A lone tryptophan, flanked by lysine, arginine and aspartate side chains, marked the chosen site on the target, a pentapeptide repeat-containing protein from Sporolactobacillus. From there the site ran across neighbouring loops to a row of histidines.

The target sequence was: MVIEKKTVMLEDLEEGSVLNHCDIESTSERKLLSGIQFNHCSFLIDDFTKTEILDCSFTHCEFSNFNFHKAILYRDTFSVCKFMGTNFIQSTFKDTTFTDCLMTYANFSEAKCTGVRFETNKMNECSFQKVQMKKMEFDRSWIDGIDFSETVLKEINLSSCDFETIRIDVNRAKGLKINQFQATALIASFGIRVVE

The starting design, an 89-residue minibinder, was: MTLEEALDKIEELVKKNDELKDKEAKEKFNKAMREARRSGKLNREEVLEILKRLLKKANLSRKEQDKFMDDVFEILFEILDEGAIEPGR

Here is the predicted structure of the unmutated complex.
């Protein structure tokens, strides 16, 4: 149940396992993780294409430049993790939370997201191009340079976040909530000069 | 690194930057650091919010603010055992 400071095969892990400071290997092409807690773990493989991650928690784990193309992530939590440049293209997320993560350049293009929450993350230069969003929350996160091209932003609230530039399609932004200072920054991002 | 080492590094980042001058935010920062040392637990959301406030009121470029926060996030990532932060265990 609790495994510490060992190298393990992902395929051998049982639901309810807690891994601390472990190295994780895998030989499976299609991976399934269910009901596992990973703390301070190092994944020795970086290809998670089409992987299903269900009811898992990750703390202090490194996923920078990992490939989660078409992965399915349901009811997961990620805390204090690194996702620098991580590929989430065409992934599906439901009821999943990212907290205190370093996620600069992470790519969520063409993802489907329902009930996803981003809290206090550094998400500069993330791509959310062409994403289907439902019940999304962006809370107190750094999102300068984030790309929402081709993404419908109805009911999205960015007012607690930090940015100077973002990329949006005005015709898809009806209902987007921003604060007064963000409004000035948004206009400037279109090349319009705001004078004071 | 240990929690104590991480707190020392974050305090050093704040002290080294002469532009982080907002008195209310610095007082809250110092209080949060003392509480983290006393309890053995870091309230990450509180500390990140306090630092955001300090940076927002500083005479720093956006690039300088981003670099500062990158350094903070790296420090937080390297804290080894969040559950082992309880003193005397």
């Amino acid at each position: 149940m609790v495994i510490e400071k060992k190298t393990v095969m992902l395929e051998d892990l049982e639901e309810g396992s807690v891994l601390n400071h472990c190295d994780i290997e895998s030989t499976s092409e299609r991976k399934l993780l269910s009901g596992i807690q990973f703390n301070h773990c190092s994944f020795l493989i970086d290809d998670f294409t089409k992987t299903e991650i269900l009811d898992c928690s990750f703390t202090h784990c490194e996923f920078s430049n990992f490939n989660f193309h078409k992965a399915i992530l349901y009811r997961d939590t990620f805390s204090v993790c690194k996702f620098m440049g991580t590929n989430f293209i065409q992934s599906t997320f439901k009821d999943t939370t990212f907290t205190d993560c370093l996620m600069t350049y992470a790519n969520f293009s063409e993802a489907k997201c329902t009930g996803v929450r981003f809290e206090t993350n550094k998400m500069n230069e993330c791509s959310f191009q062409k994403v289907q969003m439902k019940k999304m929350e962006f809370d107190r996160s750094w999102i300068d340079g984030i790309d929402f091209s081709e993404t419908v932003l109805k009911e999205i609230n960015l007012s607690s976040c930090d940015f100077e530039t973002i990329r949006i399609d005005v015709n898809r932004a009806k209902g987007l909530k921003i604060n007064q200072f963000q409004a000035t920054a948004l206009i400037a991002s279109f090349g319009i000069r705001v004078v004071e | 690194m240990t929690l104590e080492e991480a707190l020392d590094k974050i305090e050093e980042l704040v002290k080294k930057n002469d532009e982080l001058k907002d008195k209310e935010a610095k007082e809250k920062f110092n209080k949060a650091m003392r509480e983290a040392r006393r309890s053995g637990k870091l309230n990450r959301e509180e500390v990140l919010e306090i630092l955001k406030r300090l940076l927002k009121k500083a005479n720093l470029s956006r690039k300088e603010q981003d670099k500062f926060m990158d350094d903070v996030f790296e420090i937080l990532f390297e804290i080894l055992d969040e559950g082992a932060i309880e003193p005397g265990r």

Every structure and every effect on binding described here was computed, and none was measured.

The binder met the target with its third and fourth helices and the loop that followed them. Helix 3 lay along target D100, R140 and W142, helix 4 stretched from target D162 and E164 to H60, and the loop reached target H40. Each step altered the template, meaning the best design up to that point.

The first step, R44V in helix 3, was predicted to strengthen binding greatly. The binder's arginine had rested against target D100 without forming a salt bridge, and valine kept that contact. Farther away, a backbone hydrogen bond to target H60 passed from binder F77 to L76. These contacts did not explain so large a gain, although a compact side chain may have offered the same packing without the cost of confining a long, charged one. R44V entered the template.

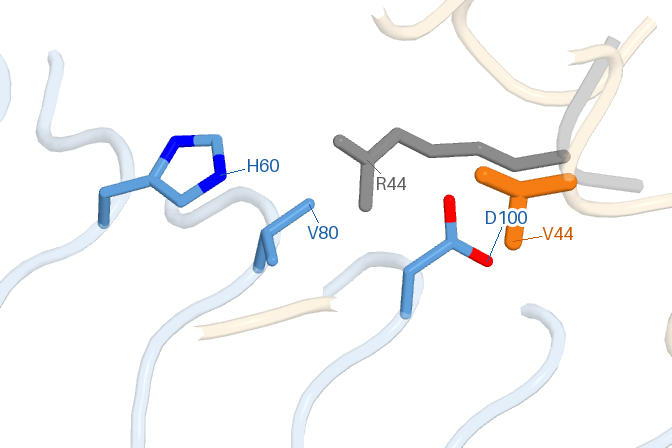
R44V is shown with target H60, V80 and D100, with the old side chain in gray, the new one in orange and target residues in blue. Here and below, any dashes link polar atoms that lie close in one sampled model; a bond that most other predictions lack is treated as absent in the text.

With R62K in helix 4, the design was predicted to bind far worse. The arginine had formed salt bridges with target D144 and D162 and leaned on E164, whereas the lysine variant could not be placed reliably on the target. Positive charge alone thus seemed insufficient. Arginine's broad guanidinium group can span neighbouring carboxylates in a way that lysine's single amino group cannot easily match.

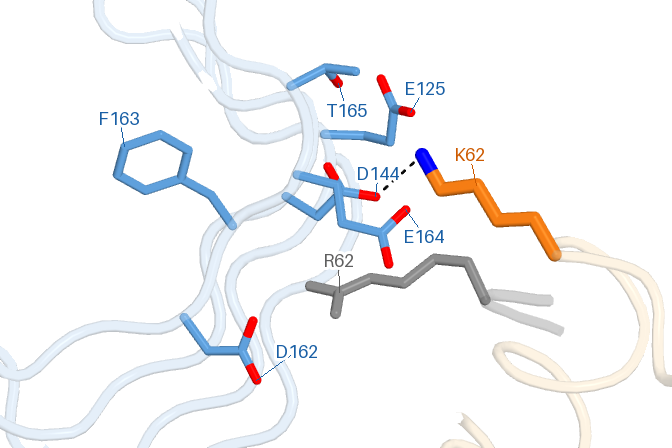
R62K is shown near target D144, D162, F163 and E164.

The next step combined K52S in helix 3 with D66N in helix 4 and was predicted to weaken binding sharply. Binder K52 had lain against target W142, which the short serine hardly reached. Binder D66 had hydrogen-bonded to target N124, and asparagine only grazed that residue, K122 and D144. Neither removing a negative charge near target D144 nor gaining a salt bridge from binder E49 to target R140 made up the difference. Either change, or both, could have caused the loss.

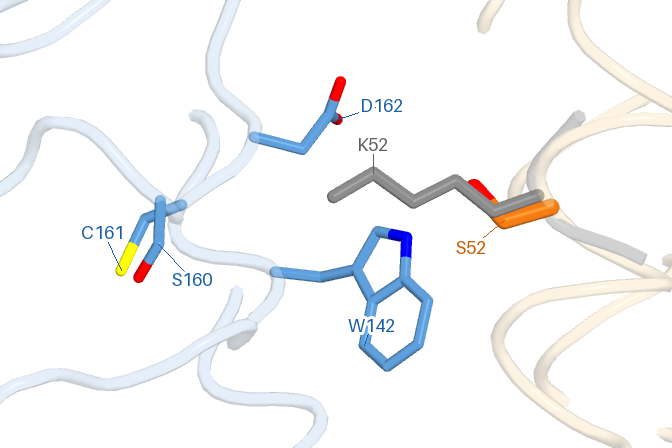
K52S is shown beside target W142, S160, C161 and D162.

F77L, at the end of helix 4, was predicted to make binding much weaker. The phenylalanine ring had nestled among target H60, C61, E62 and K82, and with leucine no dependable bound arrangement emerged. Leucine is hydrophobic too, but branched instead of flat, so hydrophobicity by itself was apparently not enough for this patch.

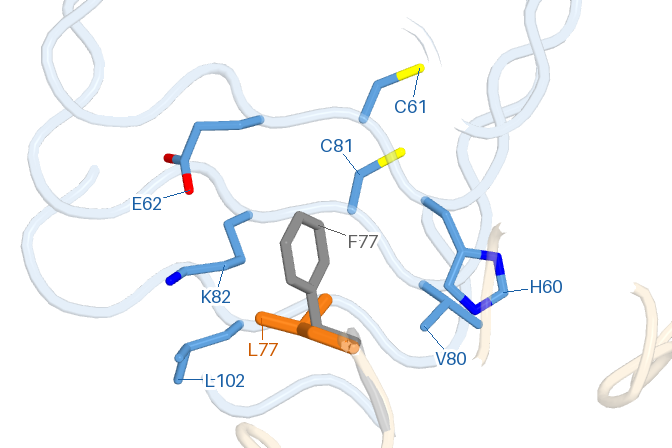
F77L is overlaid on the template's pose, among target H60, C61, E62 and K82.

The variant carrying L48Y in helix 3 was predicted to bind far worse. The leucine had only brushed target D100, T120 and W142, and the tyrosine left the binder's position uncertain. Light contact need not mean spare room: a large, rigid ring may have crowded the interface or the binder's own helices.

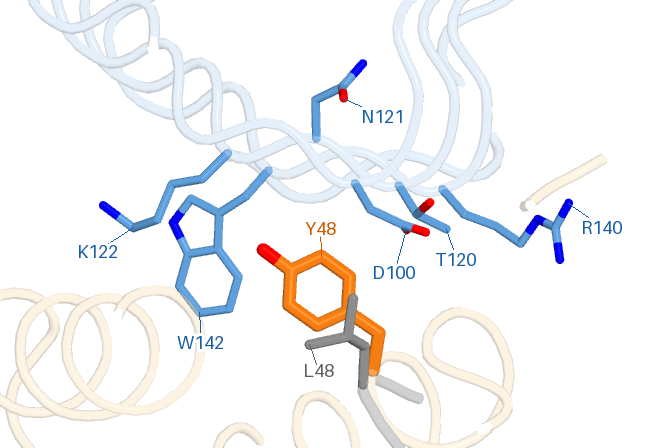
L48Y is shown with target D100, T120, R140 and W142.

Together, E45L and R62S were predicted to weaken binding severely. Binder E45 had touched target T120 and made a salt bridge with R140, while binder R62 had paired with target D144 and D162. Neither new side chain could form such charge pairs, and the complex was not modelled with confidence. The R62K result made the lost arginine a plausible cause, but the effect of leucine at position 45 remained unknown.

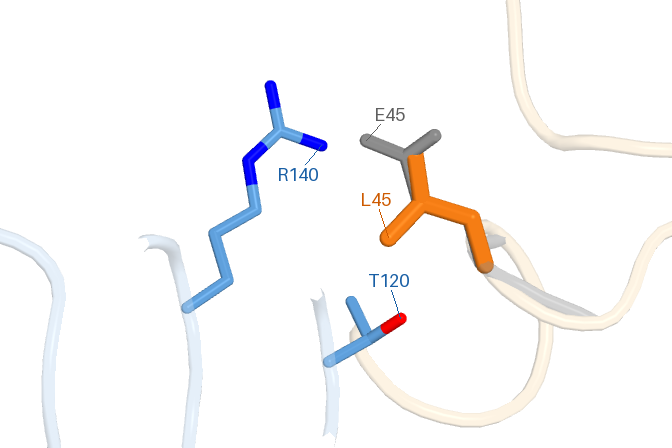
E45L is overlaid on the template's pose, next to target T120 and R140.

Pairing D66Q with F77E gave a design predicted to bind much worse. The template's aspartate had hydrogen-bonded to target N124, and its ring had covered the patch around target H60 and E62. The variant found no convincing placement. A glutamate near target E62 may have been repelled, though this step could not separate the two changes. The template still carried only R44V.

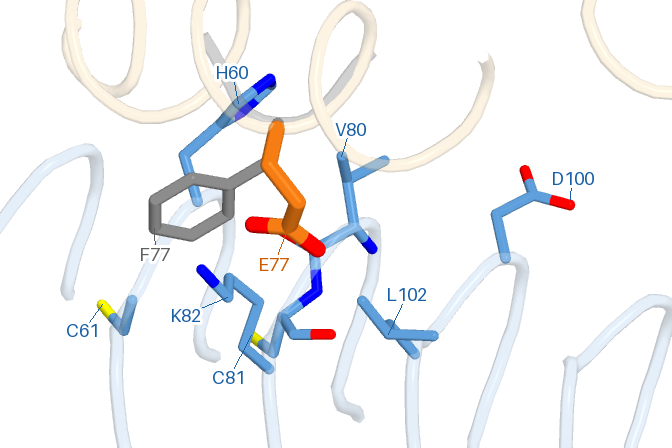
F77E is overlaid on the template's pose, with target H60, C61, V80 and K82.

E45T and L76A, made together, were predicted to strengthen binding. Threonine gave up the salt bridge to target R140 but stayed against T120 and added hydrogen bonds to target D100, one through the backbone. Binder E49 took over the pairing with R140, and binder L48 settled against D100. In helix 4, alanine preserved the backbone hydrogen bond to target H60, which needed no large side chain. In the loop, binder E82 gained contact with target N20, while binder I85 left target V80.

The short, hydroxyl-bearing threonine seemed well matched to the nearby aspartate, but neither change was tried alone. Both joined the template.

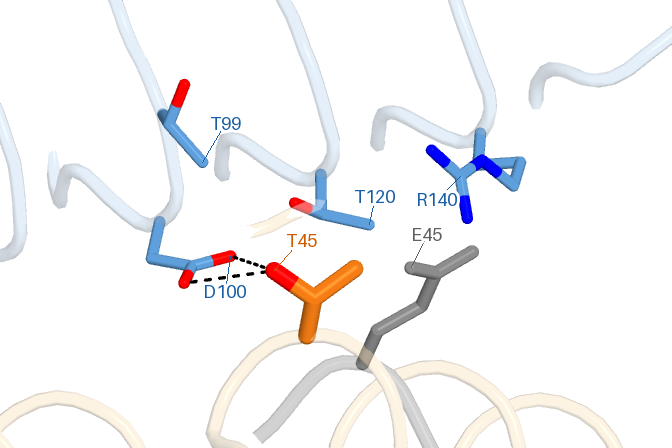
E45T is shown with target T99, D100, T120 and R140.

With L80D in the binder's loop, the design was predicted to bind better. Leucine had scarcely met target H21 and H40, whereas aspartate hydrogen-bonded to both and rested against H21. Histidine rings can donate hydrogen bonds to a carboxylate, which probably made aspartate the better partner for this polar edge. Binder E82 lost its contacts with target N20 and H21, apparently an affordable price. L80D was carried forward.

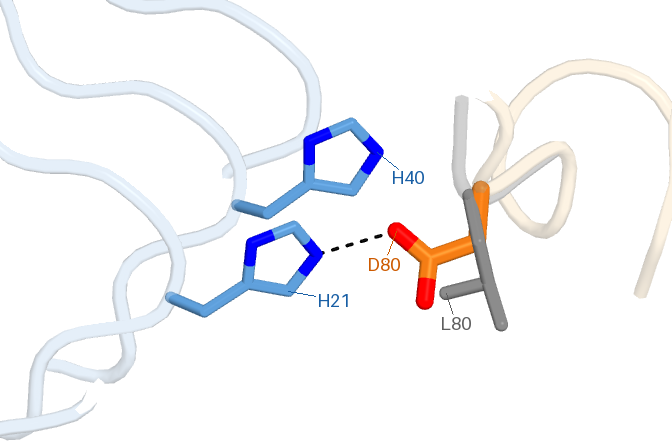
L80D is shown beside target H21 and H40.

R89V, at the binder's C-terminus, left predicted binding essentially unchanged. The arginine had sat near the similarly charged target R140, and valine made no lasting contact with the target. A chain end can often move away from an unfavourable neighbour, so there may have been little repulsion to relieve. The template kept R89.

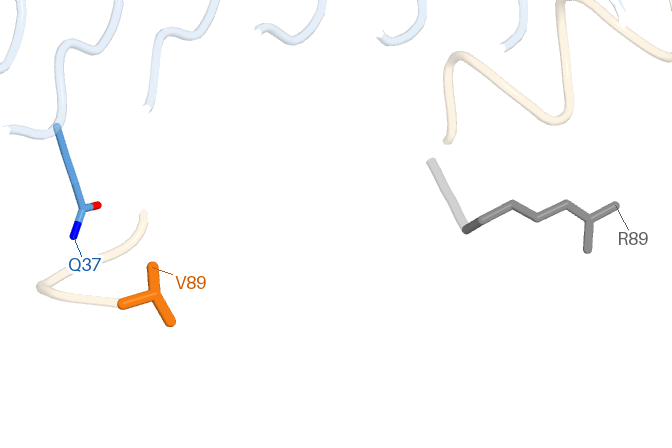
R89V is shown with target Q37, with the template binder overlaid on the variant's pose.

E49W in helix 3 was predicted to weaken binding. The glutamate had lain along target R140 and formed a salt bridge with it. Tryptophan instead pressed against target R140 and W142 and hydrogen-bonded to the R140 backbone. Its neighbours shifted as well: binder K56 gained a salt bridge with target D162 and binder L48 moved from target D100 to W142, while binder T45 lost its backbone hydrogen bond to D100 and binder K52 its bond to the target S160 backbone. The new contacts apparently did not repay the lost charge pair and the rearrangement around it.

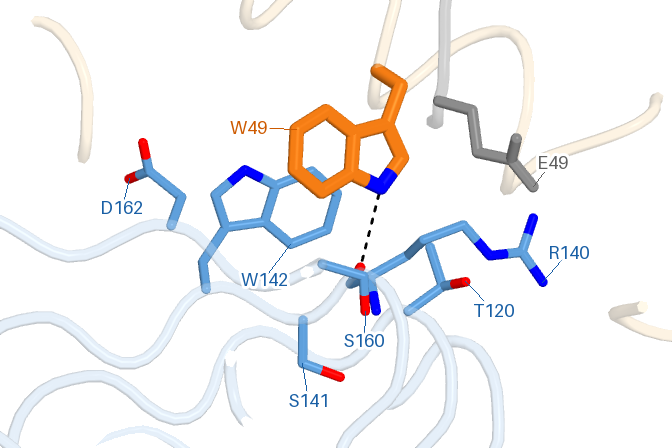
E49W is shown among target R140, S141, W142, S160 and D162.

The V44P variant was predicted to bind worse. Proline touched target D100 just as valine had, but the adjacent binder T45 lost its backbone hydrogen bond to D100 and gained a hydrogen bond to target T120. Proline restricts the backbone and lacks an amide hydrogen, so it may have distorted this part of helix 3. A compact side chain seemed to serve best here when it also left the backbone undisturbed.

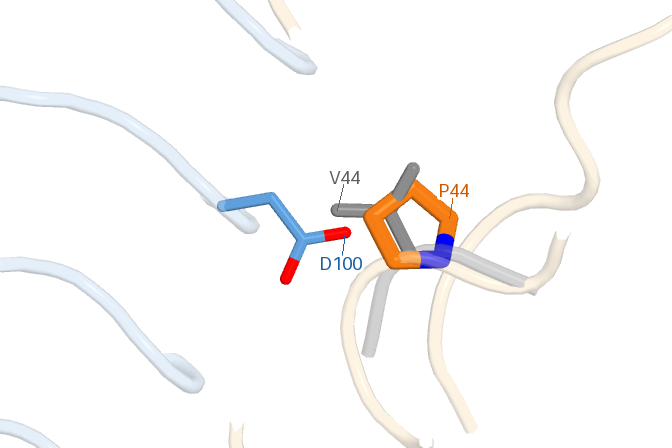
V44P is shown against target D100.

With F77N, the design was predicted to bind about as well as the template. In place of the ring's broad packing, asparagine hydrogen-bonded to the backbone of target C61 and V80, made a backbone hydrogen bond to H60 and stayed against K82. Binder E74 also gained packing against target K82. Polar bonds thus appeared able to stand in for aromatic contact, an option that the leucine side chain had lacked. With no clear gain, the template retained F77.

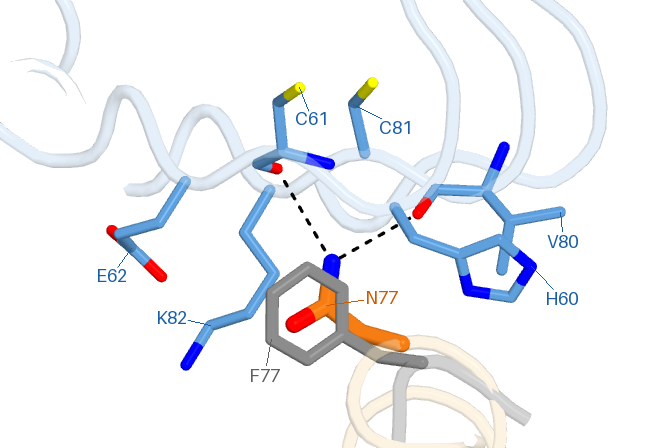
F77N is shown with target H60, C61, E62, V80 and K82.

D66T was predicted to make binding weaker. The aspartate had rested on target K122 and hydrogen-bonded to N124, while threonine only skimmed them, although binder D70 gained packing against K122. The aspartate's contacts were probably worth more than the cost of lying near the negative target D144. This agreed with the paired steps containing D66N and D66Q, though threonine's poorer fit to helices may also have contributed.

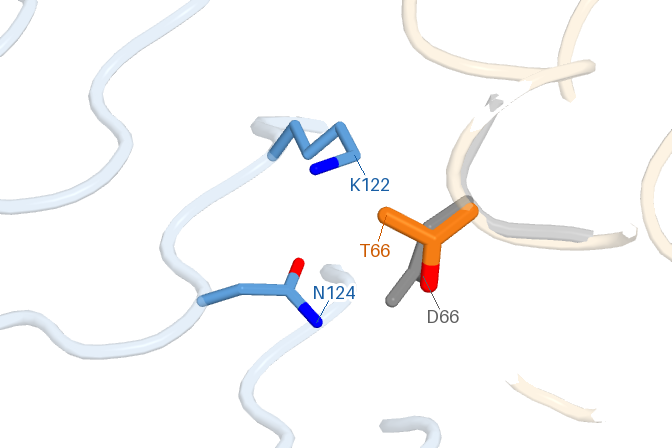
D66T is shown next to target K122 and N124.

F73V in helix 4 was predicted to weaken binding drastically. The phenylalanine had occupied the middle of the site, touching target D100, C101, L102, N121, K122 and W142. With valine, the prediction gave no trustworthy complex. The smaller side chain presumably could not span these loops and left the centre of the interface unfilled.

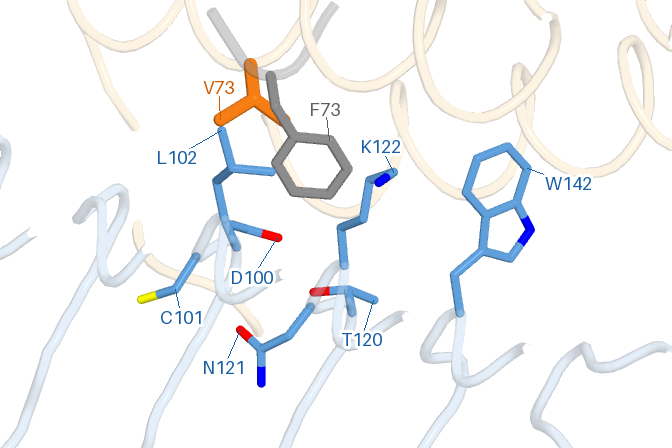
F73V is shown among target D100, C101, L102, N121, K122 and W142.

The best design overall carried R44V, E45T, L76A and L80D, and it was predicted to bind far better than the start, with a confidently modelled interface. Its sequence was: MTLEEALDKIEELVKKNDELKDKEAKEKFNKAMREARRSGKLNVTEVLEILKRLLKKANLSRKEQDKFMDDVFEIAFEIDDEGAIEPGR

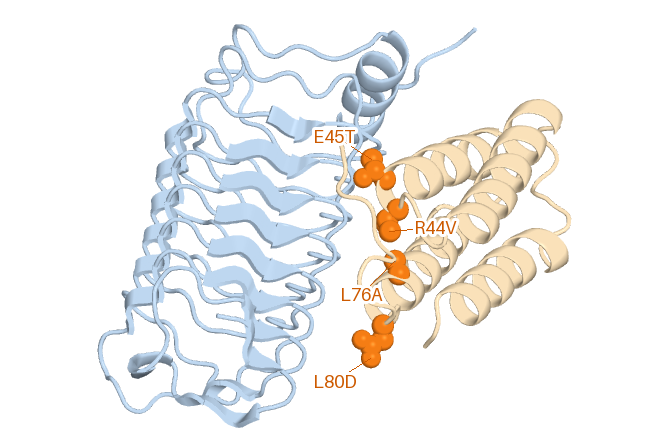
The whole final complex is shown with the target in pale blue, the binder in pale orange and the side chains that differ from the start as orange spheres.

For this target, the predictions favoured an aromatic centre surrounded by closely matched polar contacts. On binder helix 4, that meant phenylalanine at 73 between target L102 and W142, arginine at 62 facing the acidic patch around target D162, and aspartate at 66 for target K122 and N124. Binder position 77 accepted either a phenylalanine that packed broadly or an asparagine that bonded to the target backbone. On helix 3, they favoured valine at 44, threonine at 45 (tested only with alanine at 76) near target D100, and glutamate at 49 for target R140, with lysine at 52 possibly helping at target W142. In the loop, aspartate at 80 suited the target's histidines.

The predictions argued against shortening binder R62 or F73, replacing D66, putting leucine at 77, adding bulky rings at 48 or 49, and using arginine or proline at 44. Even changes that preserved charge or hydrophobicity could be costly, so each side chain's shape and hydrogen bonding had to suit its own part of the target.